Substitutions in a minibinder directed at a hydrogenase maturation protease

The target was a hydrogenase maturation protease from a Deltaproteobacteria bacterium.

Target sequence: MPQKNVIILGVGNLILKDEGVGVHVVKEMENRELPPGVEVIDGGTATMDLLSIIHESEKIIVIDALTSGGQPGTIYRCLPEELMDAPERPLSLHQVDLLDVLLMARQLGGHVSVVIIGVEPKEISCGMELTPEVKAAVPKVIKAIFKELKGMGYA

Starting binder sequence: DKLARMFRKYLRFHDRAKAGKVTQEEAEATVEELRREADGRLSYLIYRSAVSLARKYGFRINQ

Predicted complex (target, then binder):
């Protein structure tokens, strides 16, 4: 059976405006041609799929809202270790679950590589639309994703 | 130790289900074992992940 080499995982809550940015990015990417071995997954806020995704994947690019003190729409690239080592940074429940599952998988000898592309949110409140600043970041995040894929030899 | 054991059980189930080597009875037993062991946030996540996996491969799980 074919094995997926890279998963682009969009996470976050679509009904909380900018918290849904990860899902918005992957929904936009579903309309694009992807290199062989690359799959896009709308993960929402459901963490039940993380174990399977981590087990089956060699590389995961996580797209999420990430509060780090920048202006709204700022794009970050970080490793899970950087989130673990920054206790002052607020983490969502799905980010805590991701880190916990990743840590456990590594203890059992897992080799999956994870990079996080985050977008600074402006508003996390009830609503389905991204704020203009975060919406303007979506195409830039997609460019950053393709840059990651190219650096791994997938372009 | 308990979480690691549960996670290994999930991974074995995952690999065997993907290979087509799991019966309905085995899937039900695995999910039930994990349900009984679940007593916290991460152990509950492992259990619910097994339910989701079982359903993905067509097993009937009433939980």
């Amino acid at each position: 059976m074919p094995q997926k080499n890279v998963i682009i995982l969009g996470v976050g809550n679509l009904i909380l405006k900018d918290e849904g940015v990860g899902v918005h990015v992957v929904k936009e990417m579903e309309n694009r041609e992807l290199p062989p071995g690359v799959e896009v997954i709308d993960g929402g806020t459901a963490t039940m799929d993380l174990l399977s995704i981590i087990h089956e994947s060699e590389k995961i690019i996580v797209i999420d809202a990430l509060t780090s003190g920048g202006q709204p729409g700022t794009i970050y690239r970080c490793l899970p270790e950087e989130l673990m080592d920054a206790p002052e940074r607020p983490l969502s429940l799905h980010q805590v679950d991701l880190l916990d599952v990743l840590l456990m998988a590594r203890q059992l000898g897992g080799h999956v590589s994870v990079v996080i592309i985050g977008v600074e949110p402006k508003e996390i409140s009830c609503g389905m639309e991204l704020t203009p600043e975060v919406k303007a970041a979506v195409p830039k995040v997609i460019k950053a994703i393709f840059k990651e894929l190219k650096g791994m030899g997938y372009a | 130790d308990k979480l690691a054991r549960m996670f290994r059980k999930y991974l074995r189930f995952h690999d065997r289900a993907k290979a087509g080597k799991v019966t309905q009875e085995e899937a039900e037993a695995t999910v039930e074992e994990l349900r009984r062991e679940a007593d916290g946030r991460l152990s509950y996540l492992i259990y619910r992940s097994a339910v989701s996996l079982a359903r993905k491969y067509g097993f009937r799980i009433n939980q």

All structures and binding effects reported here were predicted by computation, not measured.

The first mutant, F7L/R41Y, altered binder Phe7, which rested in helix 1 against target Leu51, Met104, Ala105 and Leu108, and binder Arg41, which formed salt bridges from helix 3 to target Asp97 and Asp100. Against the starting design, the initial reference, it lost on predicted affinity. No reliable complex was obtained. Reduced hydrophobic coverage, loss of the positive charge, or both could have been responsible.

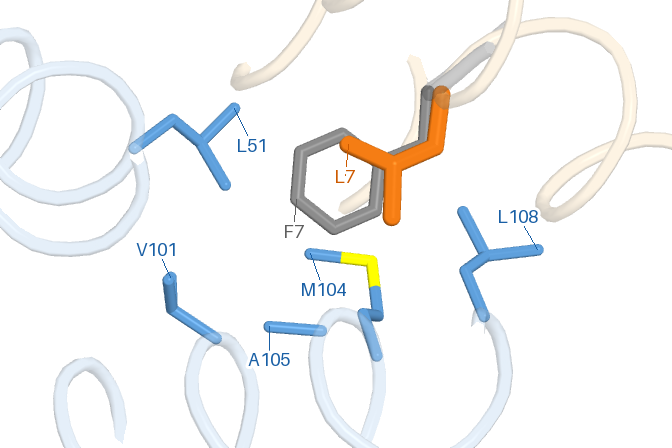
F7L near target Leu51, Met104, Ala105 and Leu108, with the old side chain in gray, the new one in orange and target residues in blue. Dashes in these pictures mark polar contacts in a single prediction; a bond that most other predictions lack is treated as absent in the text.

S52Y replaced a helix 3 serine that only grazed target Asp49. In the model it appeared detrimental to binding. The binder could not be placed with confidence, leaving the cause unclear.

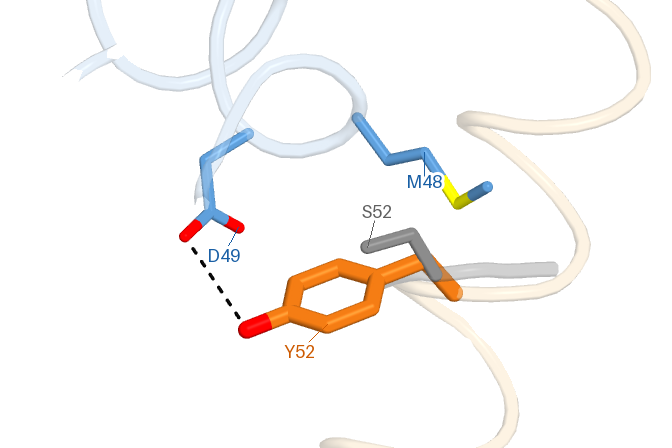
Binder substitution S52Y beside target Met48 and Asp49.

D15Y changed a helix 1 aspartate that lay against target His55 and hydrogen-bonded to it. The mutant was predicted to associate far less readily than the reference. Its pose was uncertain, but a bulky ring was probably a poor substitute for a short hydrogen-bond acceptor.

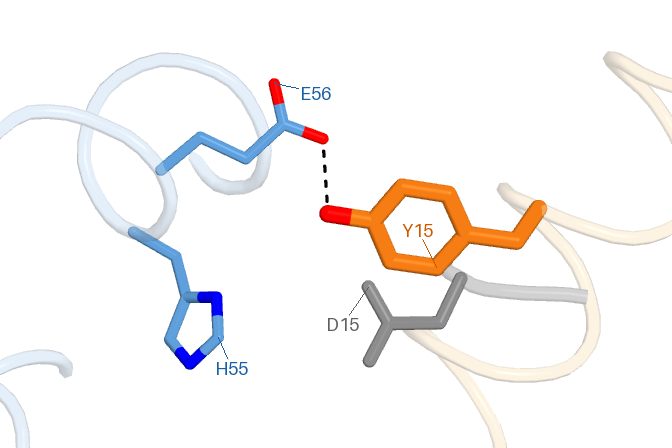
D15Y with target His55 and Glu56.

F7Y added a hydroxyl to the binder ring that met target Leu51, Met104, Ala105 and Leu108. Per the model, it boosted affinity, and it became the reference. Tyr7 kept the same partners, while binder Ser52 gained contact with target Met48 and binder Leu42 left target Met104. Aromatic packing was preserved, but the contacts did not reveal why the hydroxyl helped.

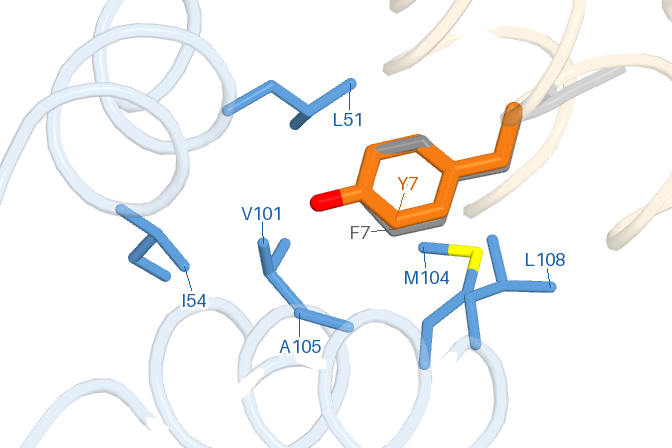
F7Y among target Leu51, Ile54, Val101, Met104, Ala105 and Leu108.

S49F replaced a helix 3 serine that hydrogen-bonded to the backbone of target Met48. The predicted result was much poorer binding. Phe49 reached target Leu50, Leu51 and Val101, and binder Leu42 regained Met104. However, the hydrogen bond vanished, binder Leu45 lost target Thr47, and binder Arg48 and Ser52 lost target Met48. The ring may have wedged helix 3 away from this target loop.

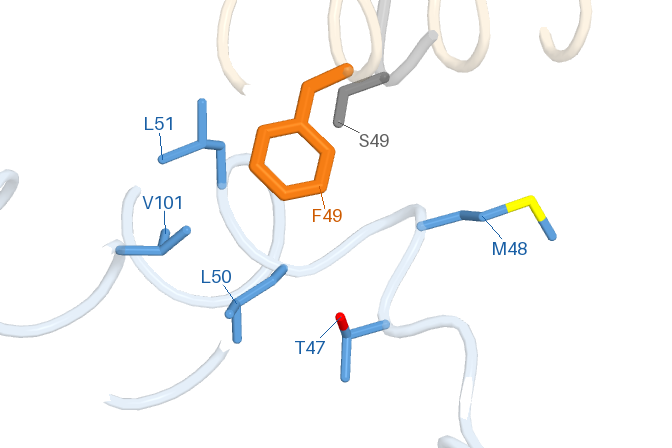
S49F near target Thr47, Met48, Leu50, Leu51 and Val101.

A4M/S52Y enlarged binder Ala4, which scarcely reached target Leu108 from helix 1, and binder Ser52, which lay against target Met48. Applied to the reference, the pair favored predicted binding and was carried forward. Met4 covered target Met104, Gln107 and Leu108, and Tyr52 covered target Met48 and Asp49. Binder Leu3 and Leu42 picked up Met104, binder Leu45 lost Thr47, and the side chain of target Ser52 exchanged binder His14 for Tyr10 as its hydrogen-bond partner. Broader nonpolar packing plausibly helped. The earlier setback with S52Y suggested a role for Met4, but the background had changed and A4M was never tested alone.

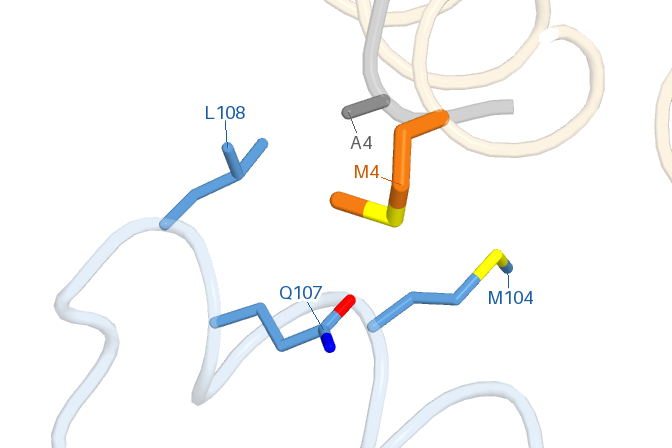
A4M against target Met104, Gln107 and Leu108.

R41G/L53F changed two helix 3 residues: Arg41, paired with target Asp97 and Asp100, and Leu53, in marginal contact with target Ser52. The mutant lost heavily to the reference on predicted affinity and had no dependable pose. Glycine removed the charge and may have destabilized the helix, although its effect could not be separated from that of Phe53.

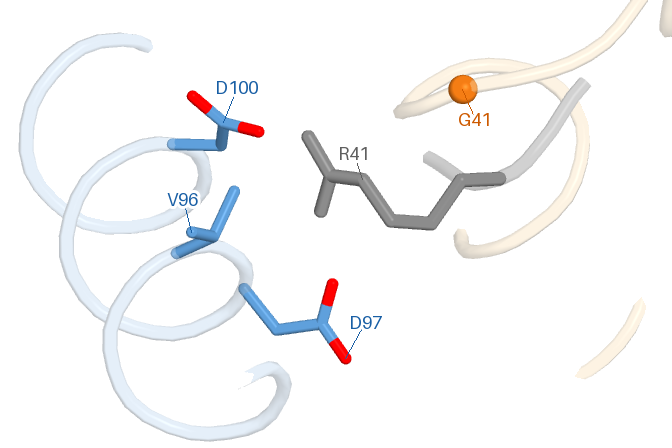
R41G opposite target Val96, Asp97 and Asp100.

D15E lengthened the binder side chain that hydrogen-bonded to target His55. It appeared highly detrimental to modelled binding, and no credible complex emerged. Since the charge was unchanged, this result and D15Y together suggested that the site depended on the short reach of aspartate.

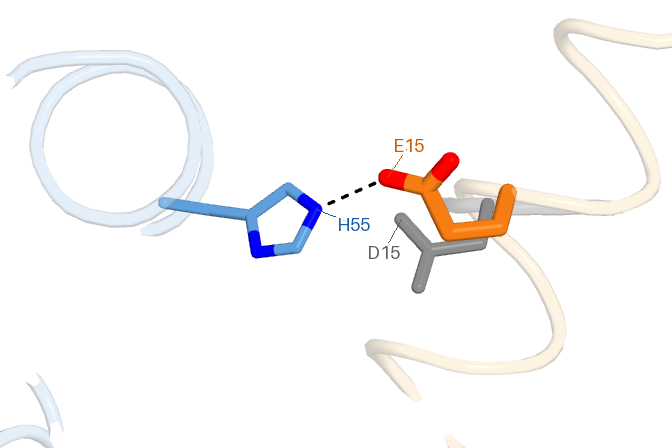
D15E beside target His55.

Y7E put a carboxylate in place of the binder ring covering target Leu51, Met104, Ala105 and Leu108. The mutant was expected to associate much less readily than the reference. It could not be positioned reliably, consistent with the cost of burying a charge against nonpolar side chains.

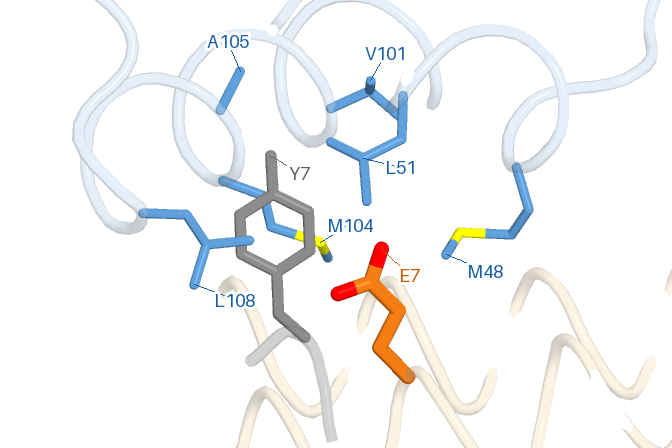
Y7E near target Leu51, Val101, Met104, Ala105 and Leu108.

H14P/K18V altered two helix 1 residues. His14 had touched target Ser52, His55 and Glu56 and hydrogen-bonded to Glu56, with which Lys18 formed a salt bridge. According to the model, the pair sharply lowered affinity. The binding mode was unresolved. Neither replacement could reproduce those bonds to Glu56, and proline may also have distorted the helix.

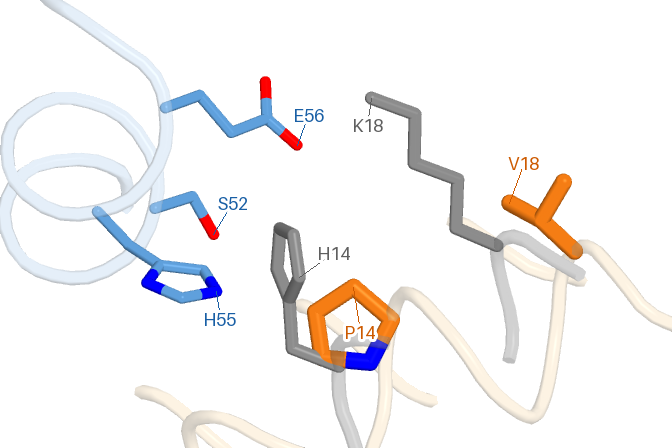
H14P/K18V superimposed on the reference pose, with target Ser52, His55 and Glu56.

Y7D/Y52H replaced binder Tyr7, on the target patch around Leu51 and Met104, and binder Tyr52, on target Met48 and Asp49. The computed outcome was far poorer binding, with no trustworthy pose. By analogy with Y7E, a carboxylate facing the hydrophobic patch could have sufficed, though His52 may have contributed.

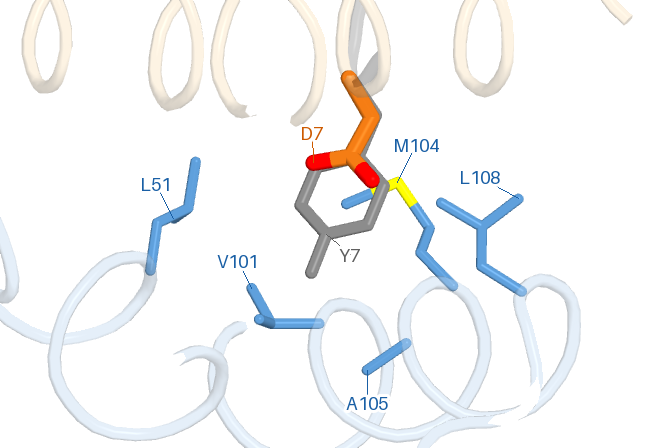
Y7D superimposed on the reference pose, with target Leu51, Val101, Met104, Ala105 and Leu108.

S49A removed the hydroxyl from binder Ser49, which in this reference lay against target Leu51. The substitution strongly disfavored predicted binding. Ala49 still touched Leu51, but binder Ile46 no longer did. The hydroxyl, bonded to the target Met48 backbone in earlier models, may have helped seat helix 3, although such small contact changes did not account for so large an effect.

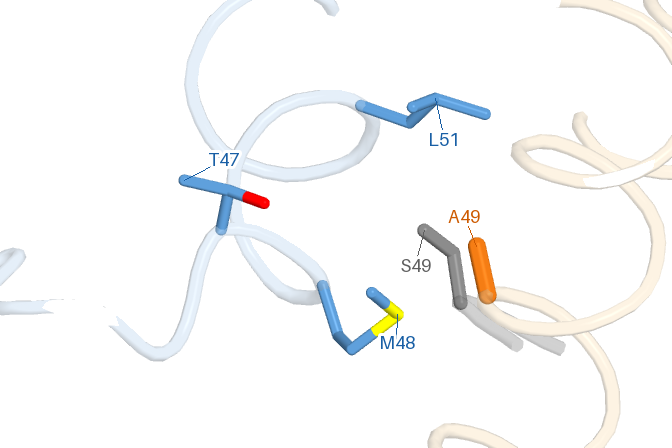
S49A near target Thr47, Met48 and Leu51.

L3V/R48E shortened binder Leu3, which contacted target Met104 from helix 1, and reversed the charge of binder Arg48, which brushed target Ala46 and Met48 from helix 3. The mutant won on predicted affinity and became the reference. Val3 only skimmed Met104, and Glu48 only skimmed Met48, while binder Tyr10 recovered an earlier hydrogen bond to the backbone of target Ser52. The benefit may have been indirect and could not be assigned to either substitution.

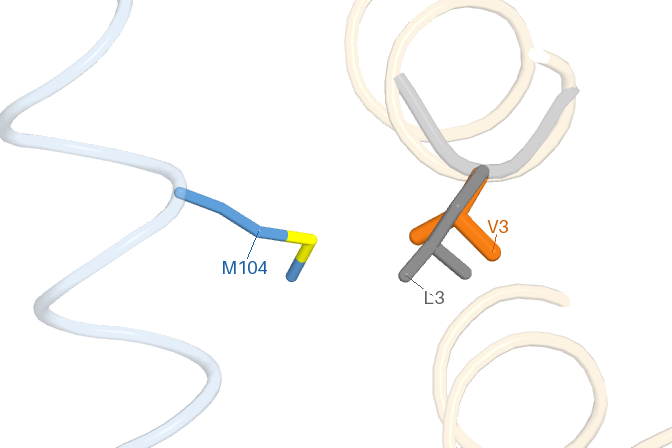
L3V beside target Met104.

Y7V placed a small, branched side chain where the binder ring met target Leu51, Met104, Ala105 and Leu108. It appeared severely detrimental to binding in the model. Val7 kept these partners except Ala105. Binder Leu45 moved from target Leu51 to Val101, and binder Leu42 and Ile46 lost Met104. Hydrophobicity alone seemed insufficient, with the ring's bulk probably supporting the packing of helix 3 as well.

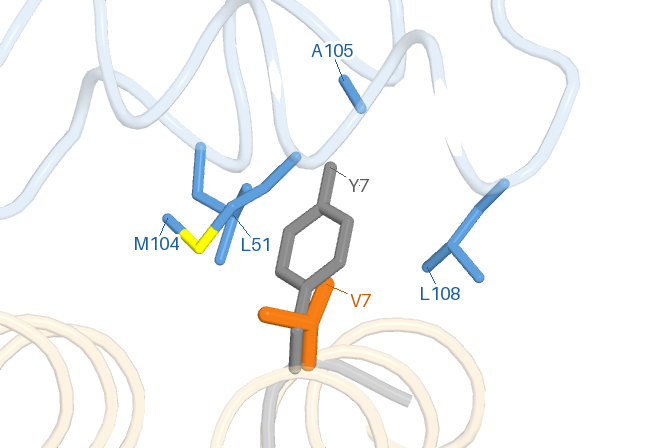
Y7V with target Leu51, Met104, Ala105 and Leu108.

R41W replaced the binder arginine, which now lay against target Leu93 and formed a salt bridge with Asp97. The mutant was predicted to associate far less readily than the reference. Trp41 contacted target Asp97 and Val101, but the salt bridge disappeared and binder Leu45 lost Asp97. This single substitution supported a preference for positive charge opposite the target's aspartates.

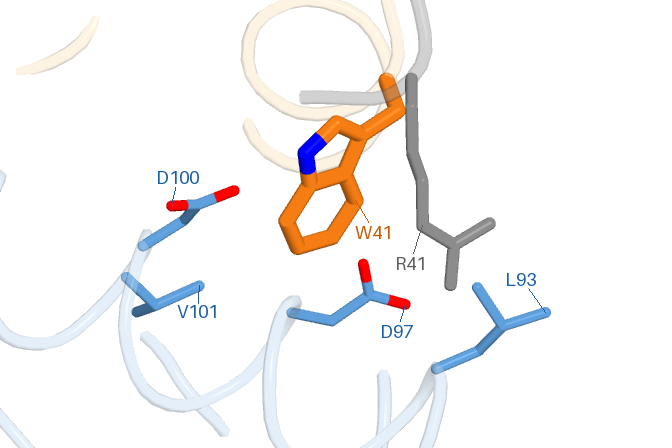
R41W near target Leu93, Asp97, Asp100 and Val101.

L42F/L53V altered binder Leu42, which sat against target Asp100 and Met104 in helix 3, and binder Leu53, which hardly contacted target Ser52. Per the model, affinity fell steeply, and no pose was convincing. Phe42 may have crowded the interface, or valine may have weakened the helix.

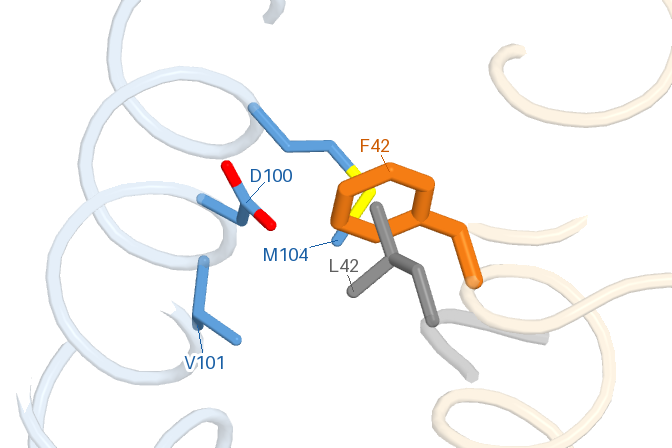
L42F opposite target Asp100, Val101 and Met104.

Y7V/S49A combined changes at binder Tyr7, on the target's hydrophobic patch, and binder Ser49, which now both touched target Leu51 and hydrogen-bonded to the Met48 backbone. The prediction was much poorer binding, without a reliable complex. Each substitution had been unfavorable alone, and together they presumably loosened the hold of both helices.

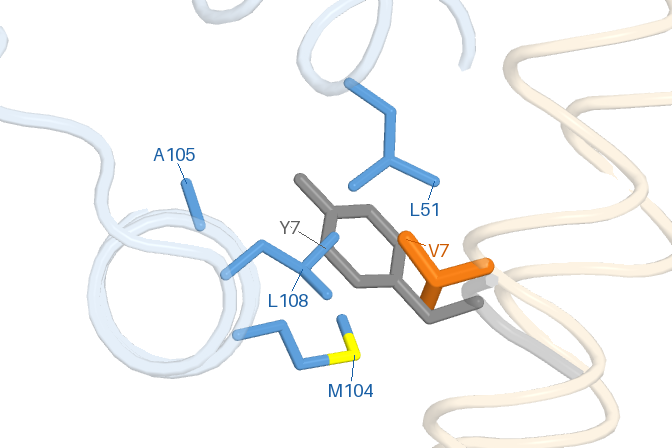
Y7V from the double mutant, with target Leu51, Met104, Ala105 and Leu108.

S49A/Y52W changed the same serine along with binder Tyr52, which covered target Met48 and Asp49. Applied to the reference, the pair was roughly neutral for predicted binding and was not retained. Ala49 kept Leu51 but lost the hydrogen bond, and Trp52 kept both of the tyrosine's partners. The larger ring may have offset the missing hydroxyl, although S49A alone had been tested on an earlier reference.

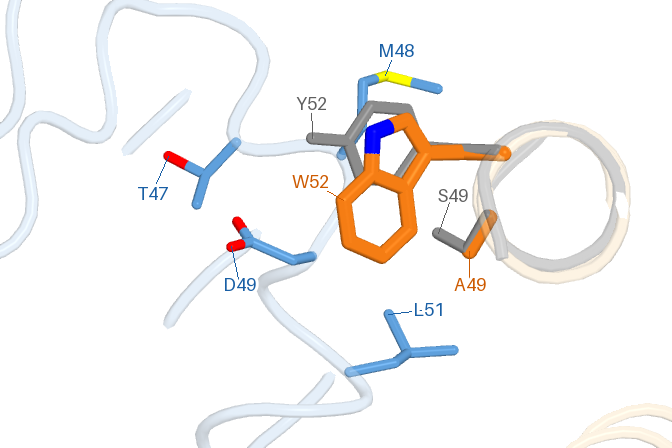
S49A/Y52W with target Thr47, Met48, Asp49 and Leu51.

L11F/L45Y enlarged binder Leu11, against target His55 in helix 1, and binder Leu45, against target Leu51 and Asp97 in helix 3. The mutant lost by a wide margin on predicted affinity. Phe11 added target Leu51, Ala105 and Leu108, while Tyr45 touched target Thr47, Leu51 and Val101 and hydrogen-bonded to the Thr47 backbone. Meanwhile, binder Leu42 and Ile46 lost Met104, and Ile46 also lost Leu51. One or both rings apparently made new contacts at the expense of the existing fit.

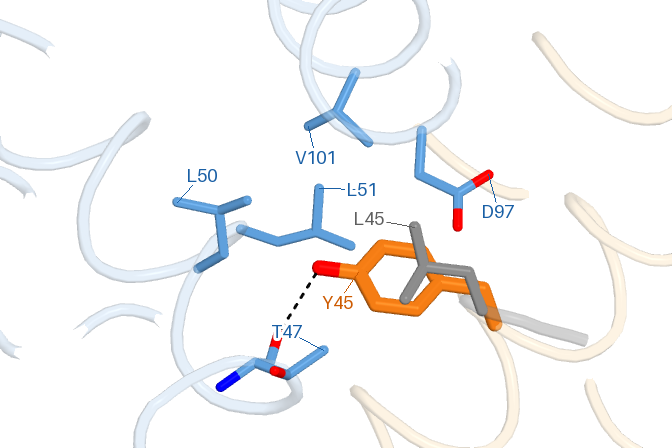
L45Y near target Thr47, Leu50, Leu51, Asp97 and Val101.

The best design overall carried L3V/A4M/F7Y/R48E/S52Y. It had a confidently modelled interface and was predicted to bind far better than the starting design.

Final binder sequence: DKVMRMYRKYLRFHDRAKAGKVTQEEAEATVEELRREADGRLSYLIYESAVYLARKYGFRINQ

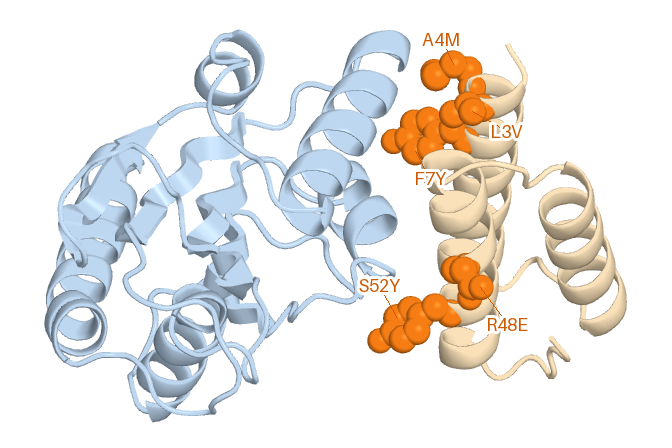
The final complex, with the target in pale blue, the binder in pale orange and side chains differing from the start as orange spheres.

Overall, the predictions favored a large aromatic residue at binder position 7, tyrosine best among those tried, over target Leu51, Met104, Ala105 and Leu108. Binder Met4, Leu11, Leu42, Leu45 and Ile46 supplied the surrounding nonpolar packing. At the polar margins, the models favored a short carboxylate at position 15 for target His55 and a positive side chain at position 41 for target Asp97. The best design also retained binder His14 and Lys18 for target Glu56, and binder Tyr10 for target Ser52. Near target Met48, serine was preferred at binder position 49, with alanine tolerated only alongside Trp52, and a ring at position 52 was accommodated in the later designs.

The predictions argued against acidic or small residues at binder position 7, longer side chains at 15, loss of charge at 41 and a bulky ring at 49. Paired substitutions gave less direct grounds to avoid proline at 14 and aromatic residues at 11, 42 and 45. Added bulk tended to be unfavorable where it displaced established packing.